Q: The target is the RNA-binding protein MIP6 from Saccharomyces cerevisiae: GPLGSMKTILVKNLPSDTTQEEVLDYFSTIGPIKSVFISEKQANTPHKAFVTYKNEEESKKAQKCLNKTIFKNHTIWVGPGK

The starting antibody Fv, with its heavy chain (HC) and light chain (LC) each numbered sequentially, is: VH: QVQLVQSGAEVKKPGSSVKVSCKASGGTIRNYIISWVRQAPGQGLEWMGWIFQLIGNTNYAQKFQGRVIITADESSNTAYMELNSLKSEDTAVYYCAKLFPLGGISPSDYYNLYKAIWGQGTMVTVSS VL: DIVLTQTPLSLPVSLGDQASISCRSSQSLLGSNGYTYFHWYLQKPGQSPKLLIYKVSNRASGVPDRFSGSGSGTDFTLKISRVEAEDLGVYFCSQRTQYMIYTFGAGTKLELK

Folding the sequences together gives this model.
């Protein structure tokens, strides 16, 4: 994706009503975030977000700890930003 | 539907420690950010710290760093706040609160402790 | 740490009065991400705080339009256009960081003269 650095994660299966602020709040529990980009929204489709952390270590922790967790009653997927 | 039930009131001597428990029902404490906030008599609210057991992170207010330990036990669905080296100014009601009621709520709920589910409070009195 | 200083600490009013409460932050609350996580709460005796205004100026659900919030940077104001009995209590300003680290003002007690 456009944010494919070692500091960027890809988040999948976000509910269609997910806001940038909700993503920031959840993923900031890991550490400082530089940016969030949510893909274009379409009705009734899962959304994706790219989250770029300040440091690579936060990106690694997010992938380890937040993958397959429950966000807004959905199981989300967290992986590399590629 | 989620409820937080705290342990009972305590009277402590200066220099001792207190450990307040906060048991969740109707949900799984591991998945919550649990904050601890206190309010001294006639005073305002004072955030002490939070735990997010899912990711293994804690954060403590600088004022309490080195004196507070916040933990959680998934098997008993209970969070704990331990405050050491008690002084008379630590006399307060101590609250636990669930901050992230993930799922089915408005985005504004993530910005405020009011939408958190509060425990009933635990009075801790520190006197010689 | 960010310190919030509220003024006044006590605000005696008559019902129907206008009321204005100020909160000053030790540093700007405009985050690098463009968000200002500054909020106003009302706490009545024996109750937990209730959200009134979030992100400076947005009224929470069910909050009457006589409440308004304004400000930016370091200076924030809560106004009540006509005080009603249900409005009495202690008002707190608060801020949080993106890491859910909170600080609160000392509170302003809105009380009858």
């Amino acid at each position: 994706g456009p944010l494919g650095s070692m500091k960027t994660i890809l988040v999948k299966n976000l509910p269609s009503d997910t806001t940038q602020e909700e993503v920031l709040d959840y993923f900031s529990t890991i550490g400082p975030i530089k940016s969030v980009f949510i893909s274009e929204k379409q009705a009734n489709t899962p959304h994706k977000a790219f989250v770029t952390y300040k440091n690579e270590e936060e990106s690694k922790k997010a992938q380890k700890c937040l993958n397959k967790t429950i966000f807004k009653n959905h199981t989300i997927w967290v992986g590399p930003g590629k | 539907q989620v409820q937080l039930v705290q342990s009972g009131a305590e009277v402590k001597k200066p220099g001792s420690s207190v450990k307040v428990s906060c048991k969740a029902s109707g949900g799984t404490i591991r998945n919550y950010i649990i904050s601890w906030v206190r309010q001294a008599p006639g005073q305002g609210l004072e955030w002490m710290g939070w735990i997010f057991q899912l990711i293994g992170n804690t954060n403590y207010a600088q004022k309490f760093q080195g004196r507070v330990i916040i933990t959680a036990d998934e098997s008993s669905n209970t969070a704990y706040m331990e405050l050491n080296s008690l002084k008379s100014e630590d006399t307060a009601v101590y609250y636990c609160a669930k901050l992230f009621p993930l799922g089915g709520i408005s985005p504004s709920d993530y910005y405020n402790l009011y939408k958190a589910i509060w425990g009933q409070g635990t009075m801790v009195t520190v006197s010689s | 740490d960010i310190v919030l200083t509220q003024t006044p600490l006590s605000l005696p009013v008559s019902l129907g009065d206008q009321a204005s409460i100020s909160c000053r932050s030790s540093q700007s609350l405009l985050g690098s991400n463009g968000y200002t996580y500054f909020h106003w709460y009302l706490q009545k005796p024996g109750q937990s705080p209730k959200l009134l205004i979030y992100k400076v100026s947005n009224r929470a659900s069910g909050v009457p339009d006589r409440f308004s919030g304004s400000g930016s940077g370091t200076d924030f104001t809560l106004k009540i256009s006509r005080v009603e009995a249900e409005d009495l209590g202690v008002y707190f300003c608060s801020q949080r960081t993106q890491y859910m680290i909170y600080t609160f003002g000392a509170g302003t007690k809105l009380e009858l003269k």

A: All structures and outcomes here are computed rather than measured, and real binding may differ.

Q: Round one makes HC F52L, N57Y, F100Y and G104N. HC F52 packs against target T29, HC N57 hydrogen-bonds to target K61 and the T29 backbone, HC F100 rests on target D25, and HC G104 grazes target N73. Would the binder hold the target any differently?

A: Yes, far more weakly, by prediction. No reliable pose emerges. Tyrosine may be too bulky to replace asparagine's hydrogen bonds, but any of the four changes could contribute.

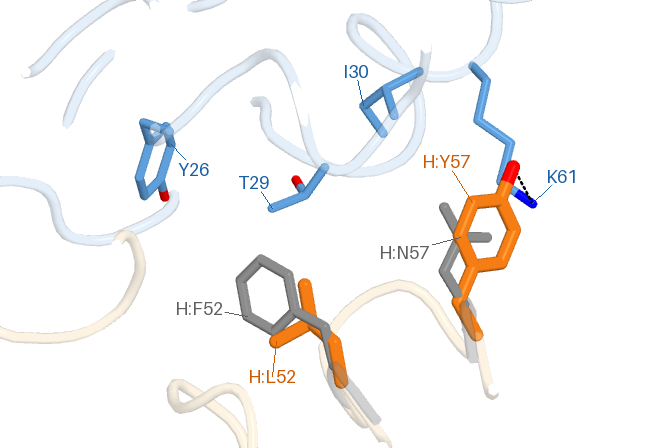
HC N57Y and F52L near target T29, I30 and K61, with old side chains gray, new ones orange and target residues blue. Here and below, any dashes link polar atoms that lie close in one sampled model; the description keeps to bonds found in a majority of the models.

Q: Next come HC F100H and Y111K. HC F100 lies against target D25, while HC Y111 packs and hydrogen-bonds with target E21. What's the binding outcome?

A: No meaningful shift is predicted. Histidine keeps a ring against D25. Lysine finds no steady partner despite the nearby acid, so the tyrosine's contacts seem dispensable here.

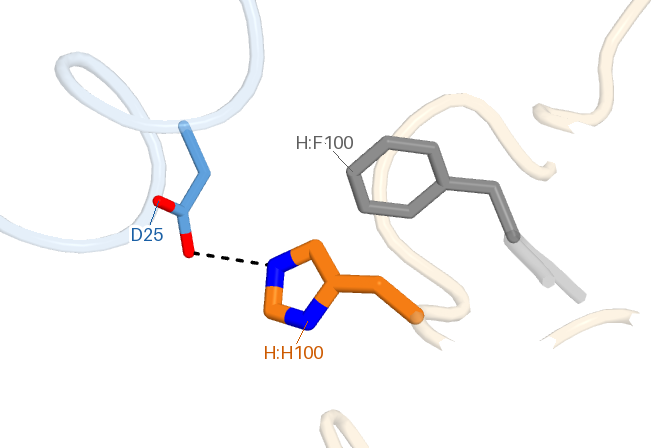
HC F100H beside target D25.

Q: Take that pair again, plus HC G103A and LC M100P. HC G103 brushes target K72 and N73, and LC M100 packs against target D25. Gain, loss or wash?

A: A predicted wash. HC H100 now hydrogen-bonds to D25 and HC A103 meets target E22, but HC K111 and LC P100 make no lasting contact. The gains and losses may cancel.

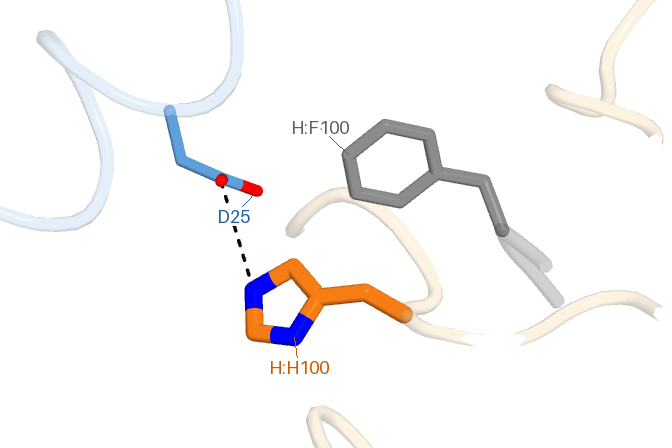
HC F100H and target D25.

Q: Now HC L102V, G103A and P107A, with LC M100L. The old residues touch target Y26, K72 and N73 (faintly), E22, and D25, respectively. Would binding differ?

A: No, expected binding is essentially the same. The shorter HC V102 leaves Y26, but HC A103 takes over there, perhaps compensating. HC A107 only skims target N73, and LC L100 settles against target S28 and T29.

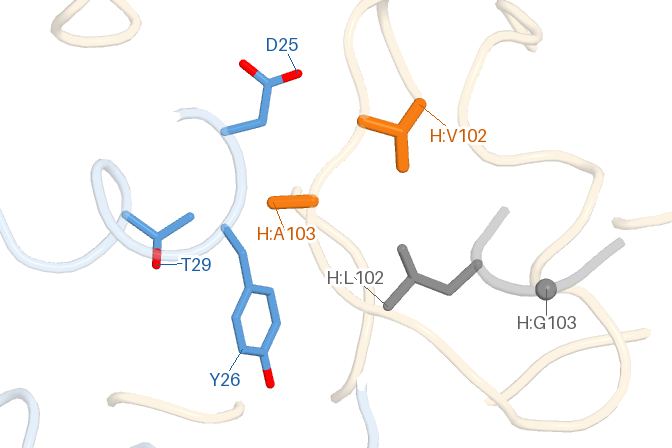
HC G103A and L102V near target D25, Y26 and T29.

Q: HC F52Y alters the ring on target T29, and LC Q98K replaces a residue just reaching target S28 and I33. What's the outcome?

A: No real shift in modelled binding. Both keep similar contacts, although LC M100 loses target D25. Neither the added hydroxyl nor the charge finds a new partner, so the starting design stays.

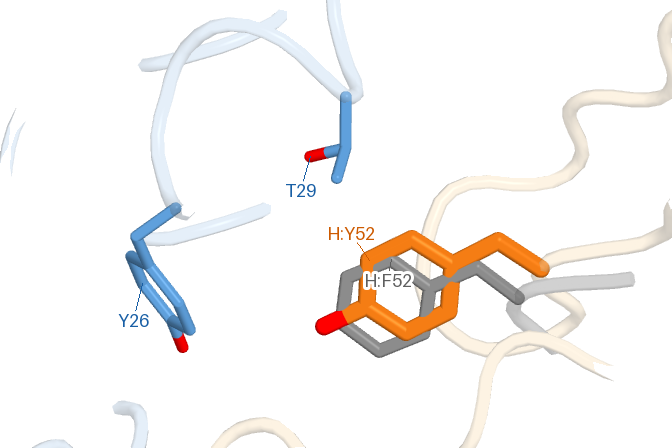
HC F52Y beside target Y26 and T29.

Q: Consider HC I55A and G103S with LC Y35R and Y37N. HC I55 nestles among target T29, I30, C65 and L66, and LC Y35 lies on target E21 and L24. HC G103 skims target K72 and N73, and LC Y37 skims target D25. Gain, loss or wash?

A: A large predicted loss, with no dependable pose. Alanine probably cannot fill isoleucine's largely hydrophobic site, though the other changes may share the blame.

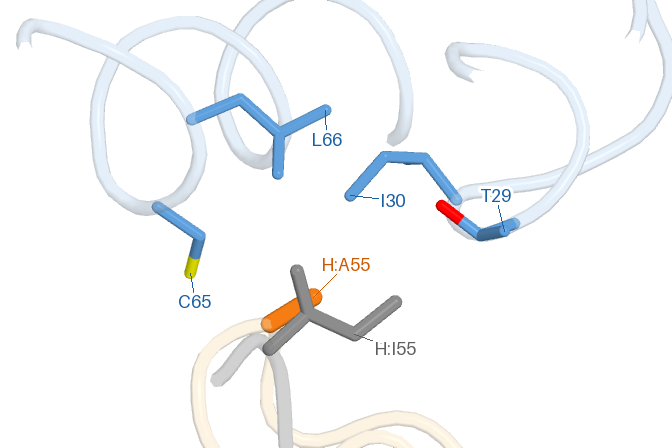
HC I55A among target T29, I30, C65 and L66.

Q: HC Y111R replaces the tyrosine on target E21, and LC R96L replaces an arginine salt-bridged to target D25. Would the pair bind differently?

A: Yes, more weakly in the prediction, and the pose is uncertain. Since lysine is tolerated at HC 111, the likelier cause is leucine's inability to balance the charge on D25.

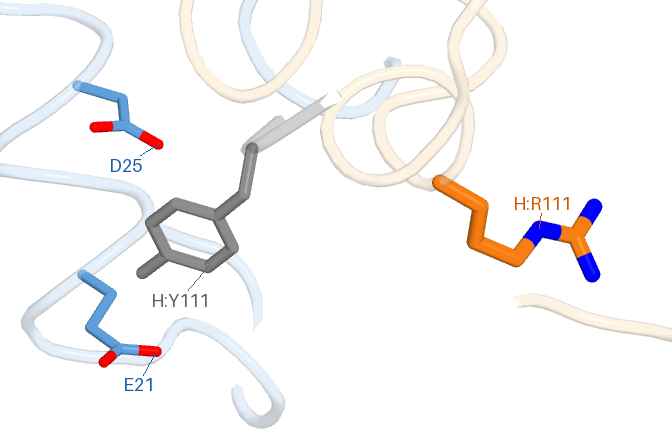
HC Y111R near target E21 and D25.

Q: What comes of HC P101Y with LC Y37R? The proline has no steady target contact, and the tyrosine only grazes target D25.

A: A large predicted improvement, and both changes carry forward. In a shifted pose, LC R37 forms a salt bridge with D25 and hydrogen-bonds to the target E21 backbone. HC Y101 packs against target Y26, and HC G104 makes a backbone hydrogen bond with target I70. LC K55 loses its salt bridge to E21. A positive charge plausibly suits this acidic helix, but the two changes' shares cannot be separated.

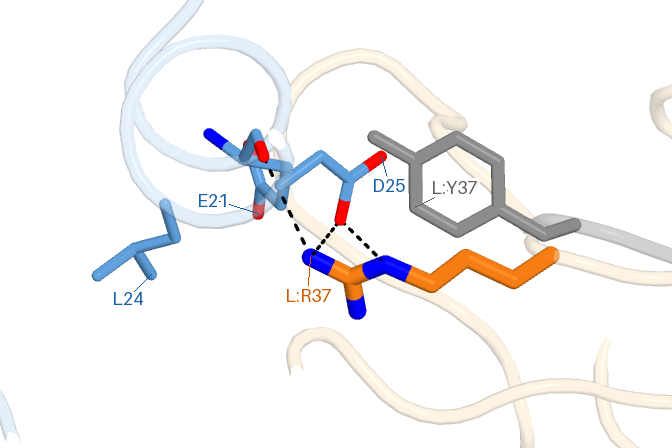
LC Y37R beside target E21, L24 and D25.

Q: On that design, make HC L54I and Y110F with LC S32T and R96G. HC L54 brushes target C65, HC Y110 rests on target N73, LC S32 hydrogen-bonds to target E21, and LC R96 pairs with target D25. Gain, loss or wash?

A: A large computed loss. The pose moves, and HC F110 packs against target E22, Y26 and F71, while HC I54 stays peripheral. LC T32 drops the E21 hydrogen bonds and LC G96 the salt bridge. The new packing apparently cannot repay those polar losses.

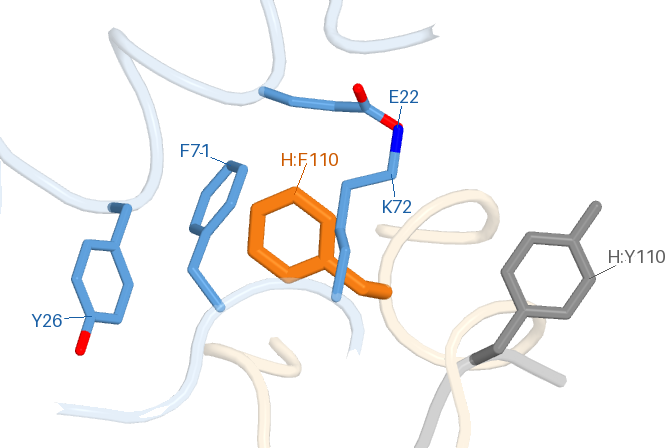
HC Y110F near target E22, Y26, F71 and K72.

Q: Next are HC I55E and G104M with LC Q98N and M100Y. HC I55 fills the site by target I30 and L66, and HC G104 bonds to the target I70 backbone. LC Q98 touches target L24 and hydrogen-bonds to S28, and LC M100 meets target D25. Would binding differ from the best design so far?

A: Yes, it is predicted to be much weaker, with no trustworthy pose. Burying glutamate among hydrophobic residues is probably costly, and methionine may disturb a loop shape that glycine permits.

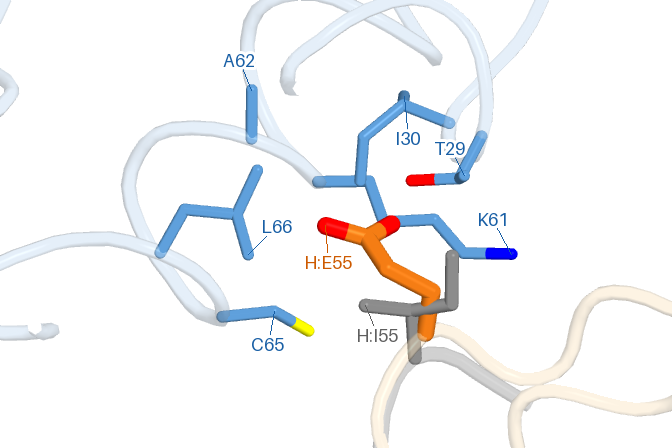
HC I55E among target T29, I30, C65 and L66.

Q: How about HC F52L and L54W with LC G31N and Q98V? HC F52 sits on target T29, HC L54 skims target C65, LC G31 skims target E21, and LC Q98 engages target L24 and S28.

A: A reduction in expected binding. HC L52 keeps T29, HC W54 covers target C65 and T69, and LC N31 has no stable contact. LC V98 keeps L24 but cannot hydrogen-bond to S28, which may outweigh the tryptophan's added packing.

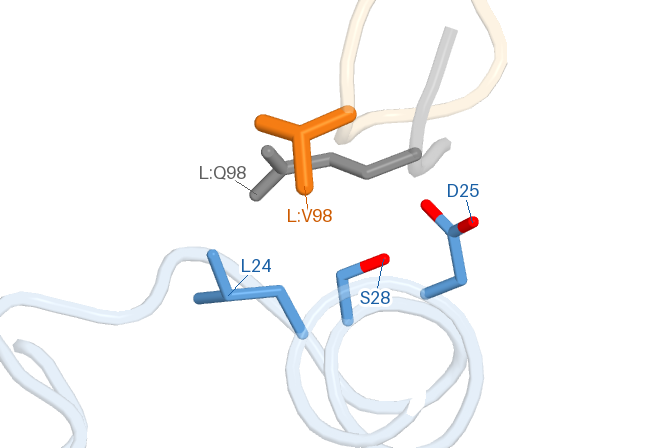
LC Q98V beside target L24, D25 and S28.

Q: Now HC F52L, on target T29, comes with HC N57L. That asparagine hydrogen-bonds to target K61 and the backbone of T29 and I30. Gain, loss or wash?

A: A large predicted loss. HC L52 still meets T29, but HC L57 merely packs against K61. The pose shifts and HC I55 slips off T29 and I30. Asparagine's amide likely anchors this loop in a way leucine cannot.

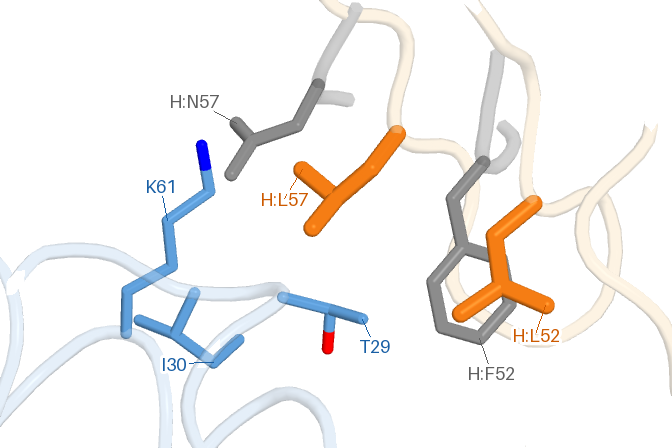
HC N57L and F52L near target T29, I30 and K61.

Q: Take HC I105S with LC Y35L, Q98H and M100H. HC I105 brushes target I70, and LC Y35 spans target E21, E22 and D25, hydrogen-bonding to the last. LC Q98 holds target L24 and S28, and LC M100 lies on D25. Would binding differ?

A: Yes, it is predicted to be stronger, and all four carry forward. The pose shifts: LC H98 keeps L24 and hydrogen-bonds to D25, while LC H100 packs on D25 and bonds to its backbone. LC L35 retains E21, which gains a salt bridge from LC R37. HC S105 makes no steady contact, and HC Y101 and G104 lose theirs. More polar partners around the two acids may explain the gain, though no change is isolated.

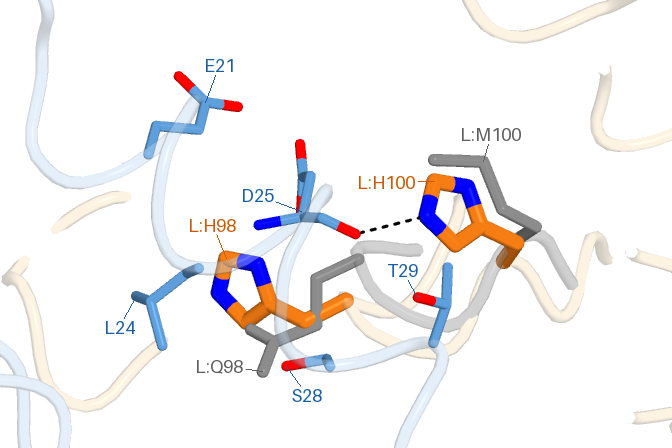
LC Q98H and M100H near target L24, D25 and S28.

Q: From there, make HC I33T and F100I with LC R96Y and Y99F. HC I33 touches target T29, HC F100 covers target D25 and Y26, LC R96 pairs with D25, and LC Y99 lies on target S28 and P32. What's the outcome?

A: A large predicted reduction. HC T33 hardly reaches T29, HC I100 loses Y26, and LC F99 moves to target G31. LC Y96 only grazes D25 and S28. The missing salt bridge and thinner packing probably both matter.

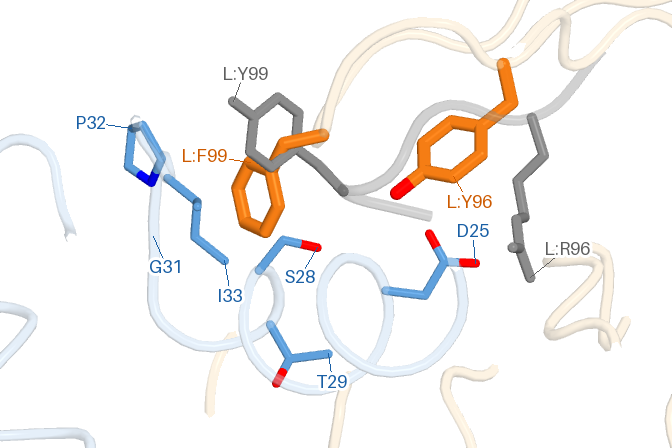
LC Y99F and R96Y near target D25, S28, G31 and P32.

Q: Then HC F52Y and Y111T with LC R96F and H98Y. The HC residues contact target T29 and E21, respectively. Both LC residues bond to target D25, and LC H98 also touches target L24. Gain, loss or wash?

A: A large modelled loss. HC Y52 keeps T29, but HC T111 lets go, and neither new LC ring bonds to D25. As the pose shifts, LC R37 loses its bridge to E21. Aromatic bulk seems a poor substitute for these acids' polar partners.

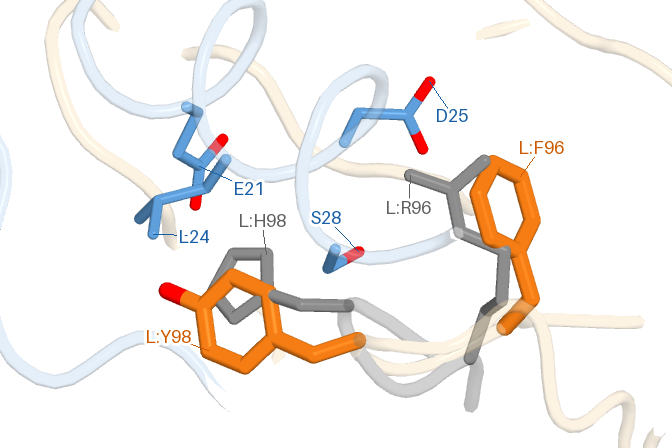
LC H98Y and R96F near target E21, L24, D25 and S28.

Q: Consider HC I55V and Y111G with LC H98Q and H100Y. HC I55 packs among target T29, I30, C65 and L66, HC Y111 holds target E21, and both histidines hydrogen-bond to target D25. Would binding differ from the best design so far?

A: Yes, it is expected to be weaker. HC V55 loses T29, HC G111 loses E21, and LC Q98 bonds to target S28 instead of D25. LC Y100 keeps the backbone bond, but LC R37's bridge to E21 goes. Several small losses probably add up.

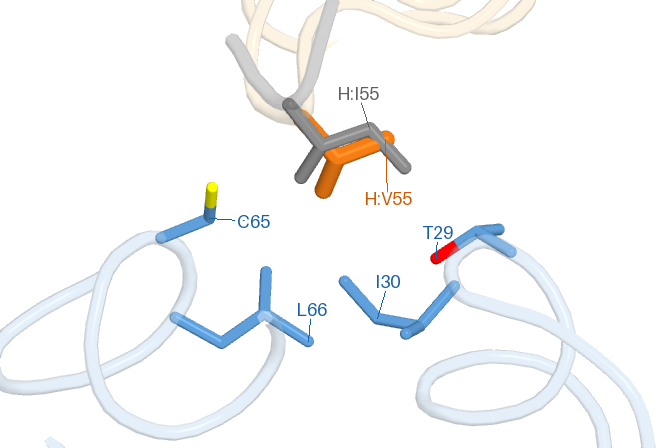
HC I55V among target T29, I30, C65 and L66.

Q: Which design is best overall?

A: The one from round thirteen, carrying HC P101Y and I105S with LC Y35L, Y37R, Q98H and M100H. It is predicted to bind far better than the start, with a confidently modelled interface: VH: QVQLVQSGAEVKKPGSSVKVSCKASGGTIRNYIISWVRQAPGQGLEWMGWIFQLIGNTNYAQKFQGRVIITADESSNTAYMELNSLKSEDTAVYYCAKLFYLGGSSPSDYYNLYKAIWGQGTMVTVSS VL: DIVLTQTPLSLPVSLGDQASISCRSSQSLLGSNGLTRFHWYLQKPGQSPKLLIYKVSNRASGVPDRFSGSGSGTDFTLKISRVEAEDLGVYFCSQRTHYHIYTFGAGTKLELK

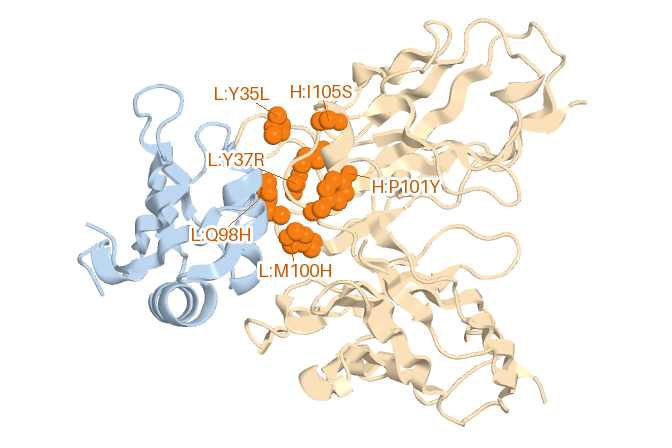
The final complex, with the target pale blue, the binder pale orange and changed side chains as orange spheres.

Q: What does this target want from a binder?

A: The predictions favor positive and hydrogen-bonding side chains around target E21 and D25: arginine at LC 37 and 96, and histidine at LC 98 and 100. They also favor isoleucine at HC 55 against target T29, I30, C65 and L66, with asparagine at HC 57 bonding to the target backbone and K61. Rings at HC 52, 100, 110 and 111 and LC 99, plus leucine at HC 102, supply the surrounding packing, although several tolerate substitution in the starting design.

The predictions argue against removing the charge at LC 96, shrinking or charging HC 55, and putting a bulky residue at HC 57. Every such variant loses predicted binding, though always alongside other changes, so each position's importance remains an inference.